Designing a nanobody against an McjB-family protein

How does a small protein grip a surface that is oily in one place and charged right beside it? Covering aromatic rings and methionines releases water and favors association, but covering a charged group is costly unless the binder replaces the water with a suitable partner. The site studied here mixes both kinds of chemistry across helices, strands and loops. It belongs to a Microcin J25-processing protein McjB C-terminal domain-containing protein from Bacillota, and the binder is a nanobody (VHH) of 122 residues.

Target sequence: MKLARKLRLLLGLDKTALLSYLEAFLLLGWARTLLFRKFSKVAPSLGERGQETGRESDSALTPSMWRVAHSIQTVSQYTPWDSKCLVRAIAGMKMLERRGIGSTLYLGTAKDEDGKLIAHAWLRSGSHYISGAEVMDRFVVVDKFAKSAGTRSITEVSHDW

Starting nanobody: QVQLVESGGGSVQPGESLRLSCQASGRISSFNSMAWYRQAPGKQRELVARIFREGTLLYGDSAWGRFTISRDNTRNTVYLQMTSLNVEDTAVYYCNGVIRKGGPSTDVVDYWGRGTQVTVSS

Computed backbone of the complex, before any changes:
């Protein structure tokens, strides 16, 4: 069933969409493997701790941001490994980085109905949430990591200071 | 307590545009976020778009590039501008507002409007 659905998606897509789905599949797998390492070793790769990228977006980047968000959401349903919120946020951040687009990964905590502490991760790029934001109102942010776009993009945002 | 009233629904043809409005009885700046949801017959209610207090946006997969959520804090109104409508957009559209209860809790309070019908037919 899931394989047939994957094949149907592939047969109905143009080349750019297919490449983005493949990219998402590989990066979700790569991000999943990072969970086998201590978070203290993974955290530096997520960007500058405690910082946030700018909240304004270039409208020209909206199609790229959509493709990242769409690909992560779609493909994560069909991976043979567990693609939880942190895996999706890390993979999404990497896809954006590969496109020269900055992003901020958030970690939050909340208590469930039984009073147990639960955690969640979500991803923002500019003025848009890319992954995990549907439930973020229930969580309190406890950490964040900013991965800036290339030097030119950071300079352009800093110019508005 | 807080009431949300949707307006702007109606019947349109494919390819046309429609703007929905959600008027709140209280200050919308007090919400952690506000959103539009929709429910087509026989389907589960799904997120269309959400705008957070800080102005950041979240779009449902079907809404990217076609729909725009915005707000006017002075008029206590949240809008959904819909363009390039197709038959699959036919649904009841609901306004939603979320307030986090005070304290370090996961509890939120959802406020829902009664909904406004959008029908796209050729």
């Amino acid at each position: 069933m899931k394989l047939a659905r994957k094949l149907r998606l592939l047969l109905g897509l143009d080349k750019t969409a297919l490449l983005s789905y493949l990219e998402a599949f590989l990066l979700l797998g790569w991000a999943r493997t990072l969970l086998f390492r201590k978070f203290s070793k993974v955290a530096p790769s997520l960007g500058e701790r405690g910082q946030e990228t700018g909240r304004e977006s270039d409208s020209a980047l909206t199609p790229s941001m959509w493709r990242v968000a769409h690909s992560i959401q779609t493909v994560s349903q069909y991976t043979p490994w567990d693609s939880k919120c942190l895996v999706r946020a890390i993979a999404g951040m990497k896809m954006l980085e590969r496109r020269g687009i900055g992003s901020t990964l958030y970690l939050g905590t909340a208590k469930d109905e039984d009073g147990k502490l639960i955690a969640h991760a979500w991803l923002r790029s500019g003025s848009h949430y890319i992954s995990g934001a549907e439930v973020m109102d229930r969580f309190v942010v406890v950490d964040k990591f900013a991965k800036s776009a290339g030097t030119r993009s950071i300079t352009e945002v800093s110019h508005d200071w | 307590q807080v009431q949300l009233v949707e307006s702007g629904g109606g019947s349109v043809q494919p390819g046309e545009s429609l703007r929905l409005s959600c008027q709140a009885s209280g200050r919308i700046s007090s919400f952690n976020s506000m959103a539009w949801y929709r429910q087509a017959p026989g389907k589960q209610r799904e997120l269309v778009a959400r705008i957070f207090r800080e102005g950041t946006l979240l779009y449902g997969d079907s809404a990217w590039g076609r729909f725009t959520i915005s707000r006017d804090n002075t008029r206590n109104t949240v809008y959904l501008q819909m363009t390039s409508l197709n038959v699959e957009d036919t649904a009841v559209y609901y306004c939603n507002g979320v307030i986090r209860k005070g304290g370090p809790s996961t509890d939120v309070v959802d406020y829902w409007g009664r909904g406004t019908q959008v029908t796209v037919s050729s």

Residues are numbered sequentially along each chain, without an antibody numbering scheme. Every structure described here, and every gain, loss or tie, is a computed estimate rather than a measurement. Each variant is made from the best design so far and compared with it.

1. What happens when the binder takes Ser33Arg and Phe52Leu together? Ser33, in CDR1, hydrogen bonds to the target's Asp137, while Phe52, in CDR2, rests against the target's Tyr129, Met136 and Asp137.

Result: The variant scores far below the starting design. It has no reliably modelled placement on the target, so no new contacts can be described. Crowding by arginine and loss of the aromatic ring are both plausible causes, but this pair cannot separate them.

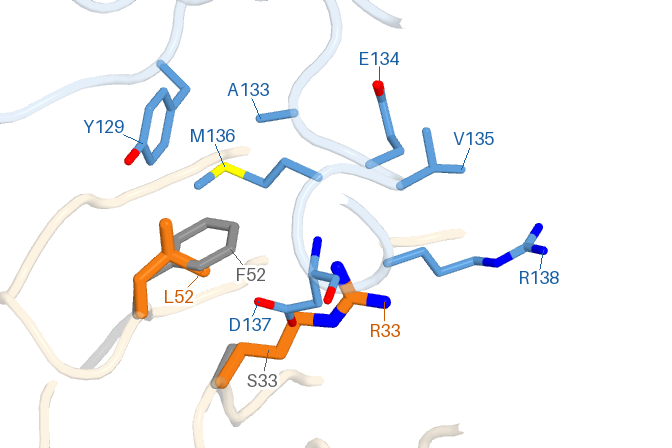
Ser33Arg and Phe52Leu are laid onto the earlier design's pose near target Tyr129, Met136 and Asp137, with old side chains gray, new ones orange and target residues blue. Dashes in these pictures mark polar contacts in a single prediction; the text goes by what most predictions agree on, which may be fewer bonds.

2. How does the binder fare with Ser33Thr and Leu57Phe? Ser33 supplies the hydrogen bond to target Asp137, and Leu57, in CDR2, pairs its backbone with that of target Ser127 and Tyr129.

Result: This is a much poorer predicted binder. Thr33 only grazes Asp137. Phe57 keeps the backbone pairing and leans on target Ser127 and His128, but neighboring binder Thr56 loses target Arg55, Arg124 and His128. The missing bond to Asp137 may matter, though either swap could be responsible.

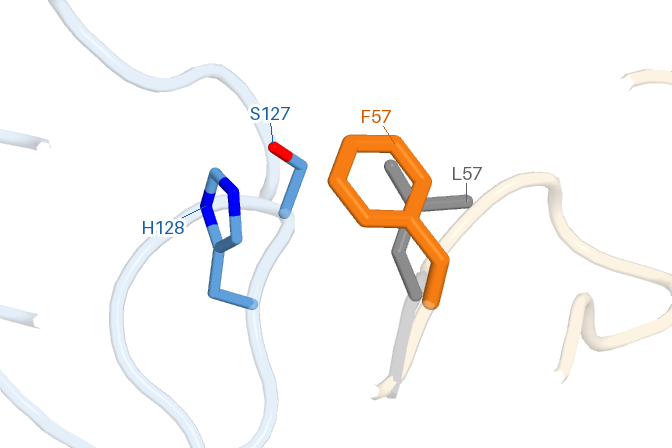
Leu57Phe is shown beside target Ser127 and His128.

3. What does Phe52Arg do on its own? The binder's ring lies against target Tyr129, Met136 and Asp137, and arginine would bring a positive charge near that aspartate.

Result: The swap is predicted to diminish binding sharply, and the model finds no dependable arrangement for the complex. A flexible, charged chain is probably a poor substitute for a flat ring against tyrosine and methionine.

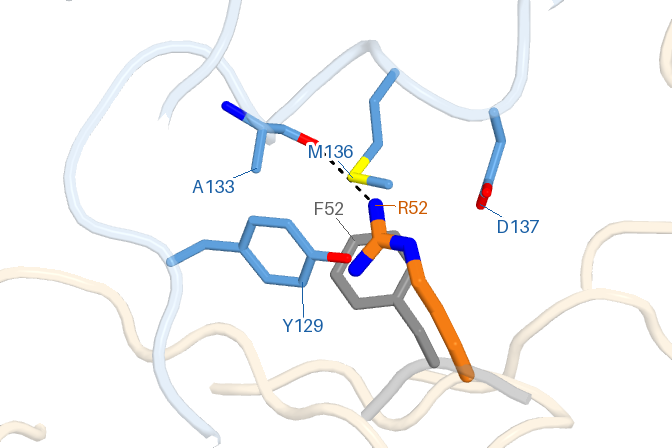
Phe52Arg is shown with target Tyr129, Ala133, Met136 and Asp137.

4. What follows from Val98Asp in CDR3? The binder's small, nonpolar Val98 sits against target Asp137.

Result: The variant falls far below the starting design in score, and its docking is too uncertain to interpret. The likely trouble is that two negative charges are brought together where water has limited room to screen them.

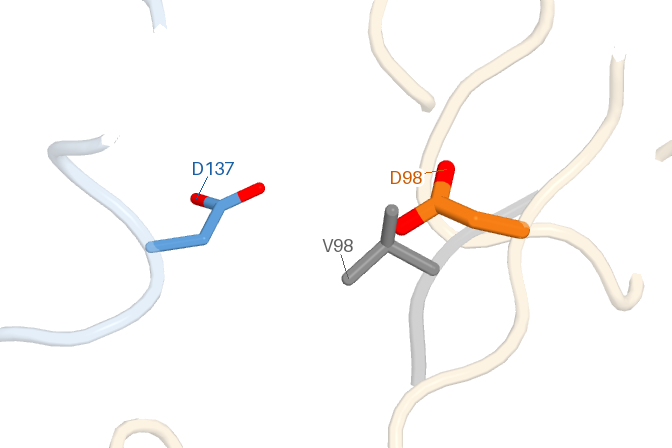
Val98Asp is shown next to target Asp137.

5. What is the effect of Leu58Lys? In the binder's CDR2, Leu58 touches target Tyr129, Ala133 and the acidic Glu134.

Result: A much poorer predicted binder emerges. Lys58 still meets Tyr129 and Ala133 and forms a salt bridge with Glu134, while binder Val98 loses contact with target Asp137. The ion pair apparently does not repay the loss of leucine's compact, branched shape and the cost of taking a charge partly out of water.

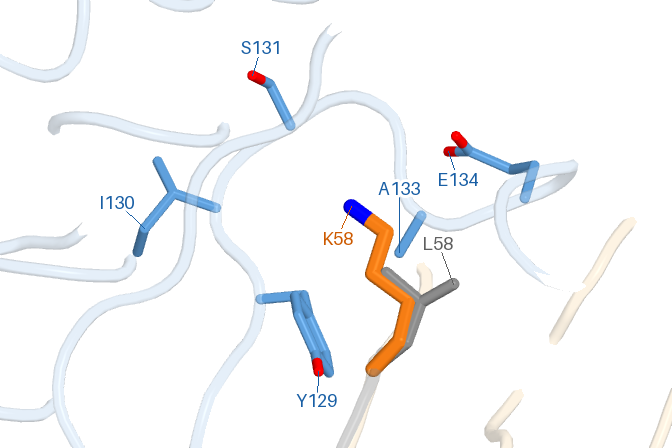
Leu58Lys is shown among target Tyr129, Ala133 and Glu134.

6. Where does Asn32His leave the design? Asn32, in the binder's CDR1, makes only glancing contact with target Asp137.

Result: It scores below the starting design. His32 hydrogen bonds to Asp137 and presses against it, and binder Leu47 now reaches target Glu134. These added contacts do not explain the decline.

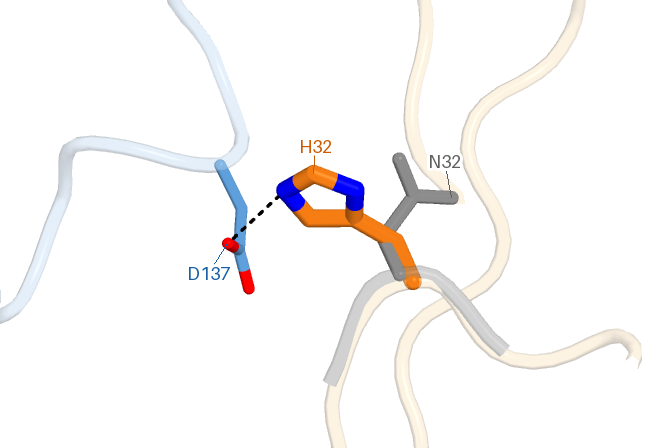
Asn32His is shown beside target Asp137.

7. What comes of putting two rings into CDR3, with Arg100Phe and Val108Tyr? Binder Arg100 hydrogen bonds to the backbone of target Asp137 and Phe139, and binder Val108 lies against target Arg138.

Result: Together the swaps are predicted to diminish binding greatly, leaving no trustworthy model of the complex. Phenylalanine cannot make arginine's side-chain hydrogen bonds, and tyrosine may be too bulky for valine's place. Neither explanation is tested separately.

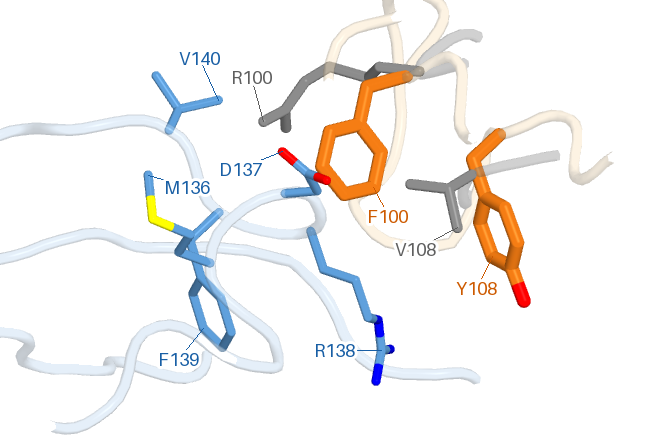
Arg100Phe and Val108Tyr are laid onto the earlier design's pose near target Asp137, Arg138 and Phe139.

8. How do Phe52Leu and Glu54Leu act together in CDR2? Binder Phe52 covers target Tyr129, Met136 and Asp137, while binder Glu54 forms a salt bridge with target Arg55 and a hydrogen bond with Tyr129.

Result: The pair scores far below the starting design, and the binder cannot be placed with confidence. An aromatic ring and a polar partner disappear at once, so the loss cannot be assigned to either.

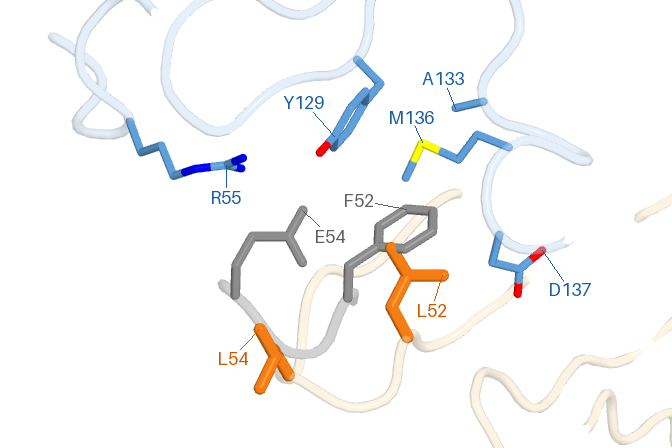
Phe52Leu and Glu54Leu are shown with target Arg55, Tyr129, Met136 and Asp137.

9. What about Phe52Ile alone? This keeps the binder nonpolar where its ring meets target Tyr129, Met136 and Asp137, but changes the shape.

Result: Isoleucine gives a far poorer predicted binder, again without a credible bound structure. Being hydrophobic seems insufficient here, and the breadth and flatness of phenylalanine probably matter.

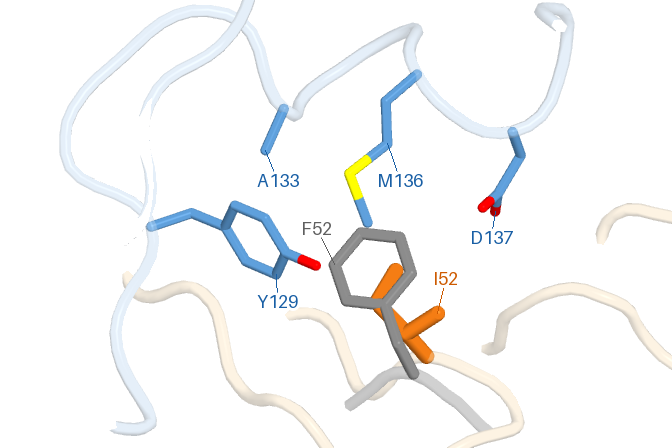
Phe52Ile is shown with target Tyr129, Ala133, Met136 and Asp137.

10. What does Thr56His bring to CDR2? Binder Thr56 hydrogen bonds to target Arg55 and touches target Arg124, Ser127, His128 and Tyr129.

Result: The swap is predicted to diminish binding. His56 hydrogen bonds to both Arg55 and Tyr129 and stays against Arg124 and Ser127, but no longer meets His128. Elsewhere, binder Thr106 gains target Arg138 and binder Val98 loses target Asp137. The larger side chain may nudge the binder out of its earlier fit.

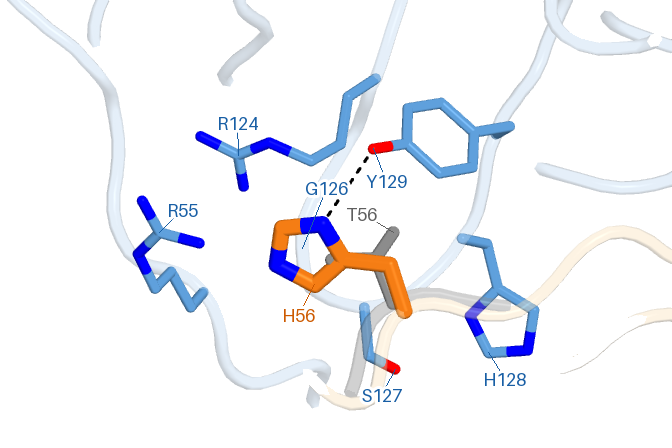
Thr56His is shown among target Arg55, Arg124, Ser127, His128 and Tyr129.

11. How does Phe52Arg behave when joined by Tyr59Ile? In the binder's CDR2, Phe52 contacts target Tyr129, Met136 and Asp137, and Tyr59 rests on target His128.

Result: This variant scores far below the starting design. Arg52 lies along Tyr129 and Met136 and forms a salt bridge with Asp137, while Ile59 scarcely reaches His128. Binder Asp61 gains a hydrogen bond to target Trp66, and binder Asp110 a salt bridge with target Arg138. The new polar contacts apparently cannot make up for the missing rings, although the share due to Tyr59Ile is unknown.

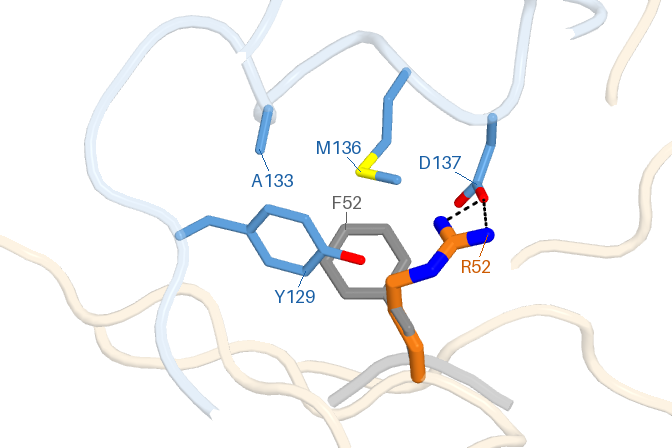
Phe52Arg is shown with target Tyr129, Met136 and Asp137.

12. What difference does one methyl group make in Ser105Thr? Ser105, in the binder's CDR3, just brushes target Arg138.

Result: The variant scores above the starting design and becomes the best design so far. Thr105 has no lasting contact with the target. Over in CDR2, binder Thr56 gains a hydrogen bond to target Tyr129 and loses target Arg55, Arg124 and His128. The contacts do not explain the gain, though a branched residue might restrict the loop's shape usefully.

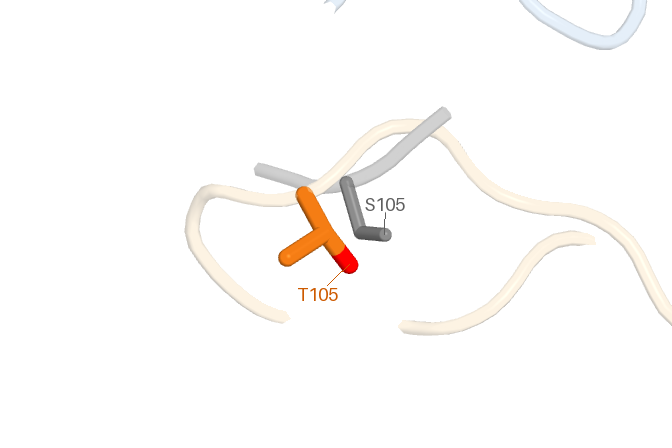
Ser105Thr is shown with no target residue close enough to be drawn.

13. With Thr105 carried forward, what do Thr56Gly and Pro104Arg do? Binder Thr56 now touches target Ser127 and hydrogen bonds to Tyr129, while Pro104, in CDR3, has no persistent partner on the target.

Result: The pair is predicted to boost binding, and both swaps are kept. Gly56 only skims Ser127 and Tyr129. Arg104 lies along target Lys111 and hydrogen bonds to the backbone of target Glu113. Binder Gly103 and Thr105 now pair their backbones with that of Lys111, and the Thr105 backbone also bonds to target Arg138. In exchange, binder Thr106 gives up target Ala110 and Lys111, and binder Val108 leaves target Asp137. Removing proline may free CDR3 to align with the target strand, but neither swap can be credited alone.

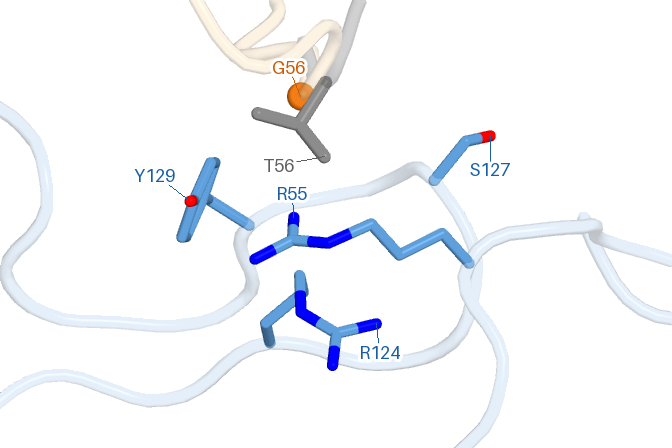
Thr56Gly is shown near target Arg55, Arg124, Ser127 and Tyr129.

14. What does Ser33Lys do in this background? Binder Ser33 still hydrogen bonds to target Asp137.

Result: It is a poorer predicted binder than the best design so far. Lys33 forms a salt bridge with Asp137 and a hydrogen bond to the backbone of target Glu134. However, binder Phe52 and Val98 both lose Asp137, and binder Leu58 loses target Ala133. The long chain seems to win its ion pair at the expense of its neighbors' fit.

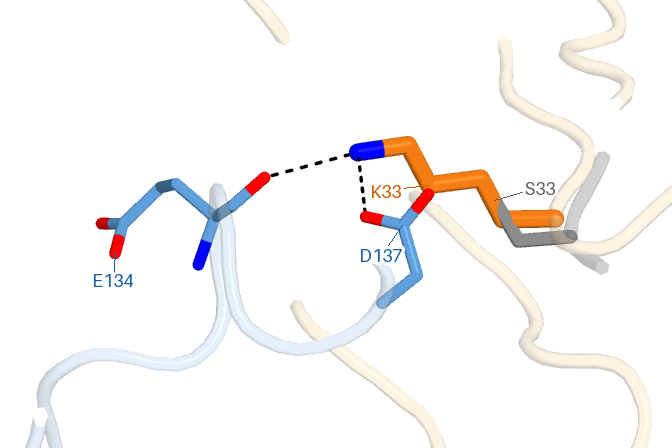
Ser33Lys is shown with target Glu134 and Asp137.

15. What is the outcome of Leu58Pro? Binder Leu58 now lies against target Ala133 and Glu134, next to the backbone pairing made by binder Leu57.

Result: The variant scores far below the best design so far. Pro58 makes only faint contact with target Trp66, Tyr129 and Ala133. Binder Tyr59 leaves target His128 for Trp66, Ala69 and His70, while binder Asp61 loses His70. Proline lacks leucine's reach and constrains the backbone, which probably displaces this stretch.

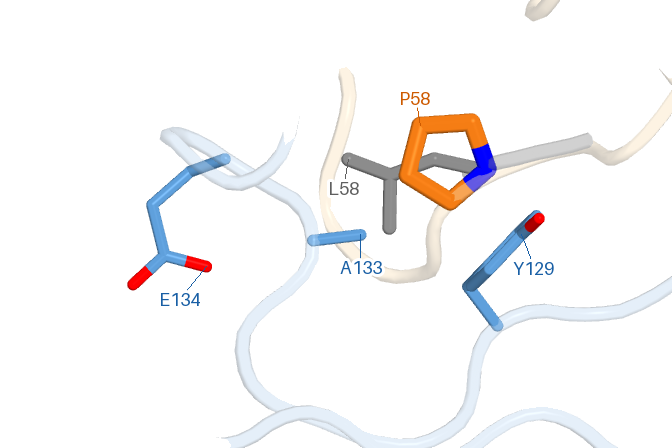
Leu58Pro is shown near target Tyr129, Ala133 and Glu134.

The best design overall is variant 13, carrying Thr56Gly, Pro104Arg and Ser105Thr. It scores far above the starting nanobody, and its interface is modelled with confidence.

Final nanobody: QVQLVESGGGSVQPGESLRLSCQASGRISSFNSMAWYRQAPGKQRELVARIFREGGLLYGDSAWGRFTISRDNTRNTVYLQMTSLNVEDTAVYYCNGVIRKGGRTTDVVDYWGRGTQVTVSS

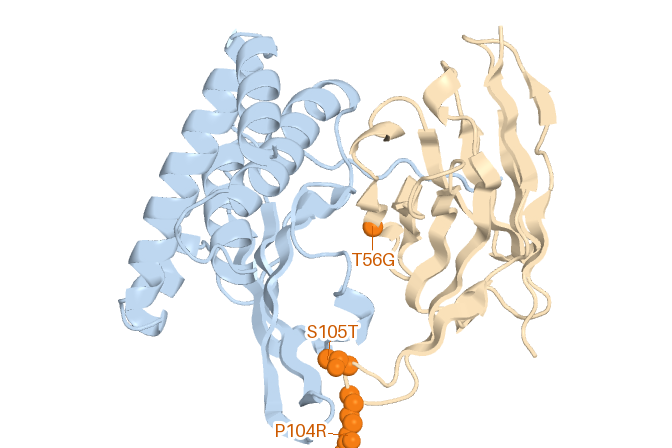
The final complex is shown with the target pale blue, the binder pale orange and the side chains that differ from the start as orange spheres.

What, then, does this target want? The predictions favor keeping the binder's aromatic Phe52 against target Tyr129, Met136 and Asp137, and its nonpolar Leu58 against target Ala133 and Glu134. Around target Asp137, they favor a small hydrogen-bonding serine at binder position 33 and an uncharged valine at 98.

Backbone pairing supports the modelled interface on two sides: binder Leu57 with target Ser127 and Tyr129, and binder Gly103 and Thr105 with target Lys111. The favored design combines arginine at 104 with glycine at 56. Binder Tyr59 meets target His128, and binder Arg100 and Val108 meet target Arg138. In the framework, Asp61 bonds to target Trp66 and His70, and Trp64 covers target Thr62, Met65, Trp66 and His128. None of these last five binder residues is tested alone.

The predictions disfavor replacing the binder's ring at 52, an acid at 98, proline at 58, and histidine at 32 or 56. They also warn against chasing the target's acids with long positive side chains at 33, 52 or 58, since every such variant scores lower, even when the salt bridge forms.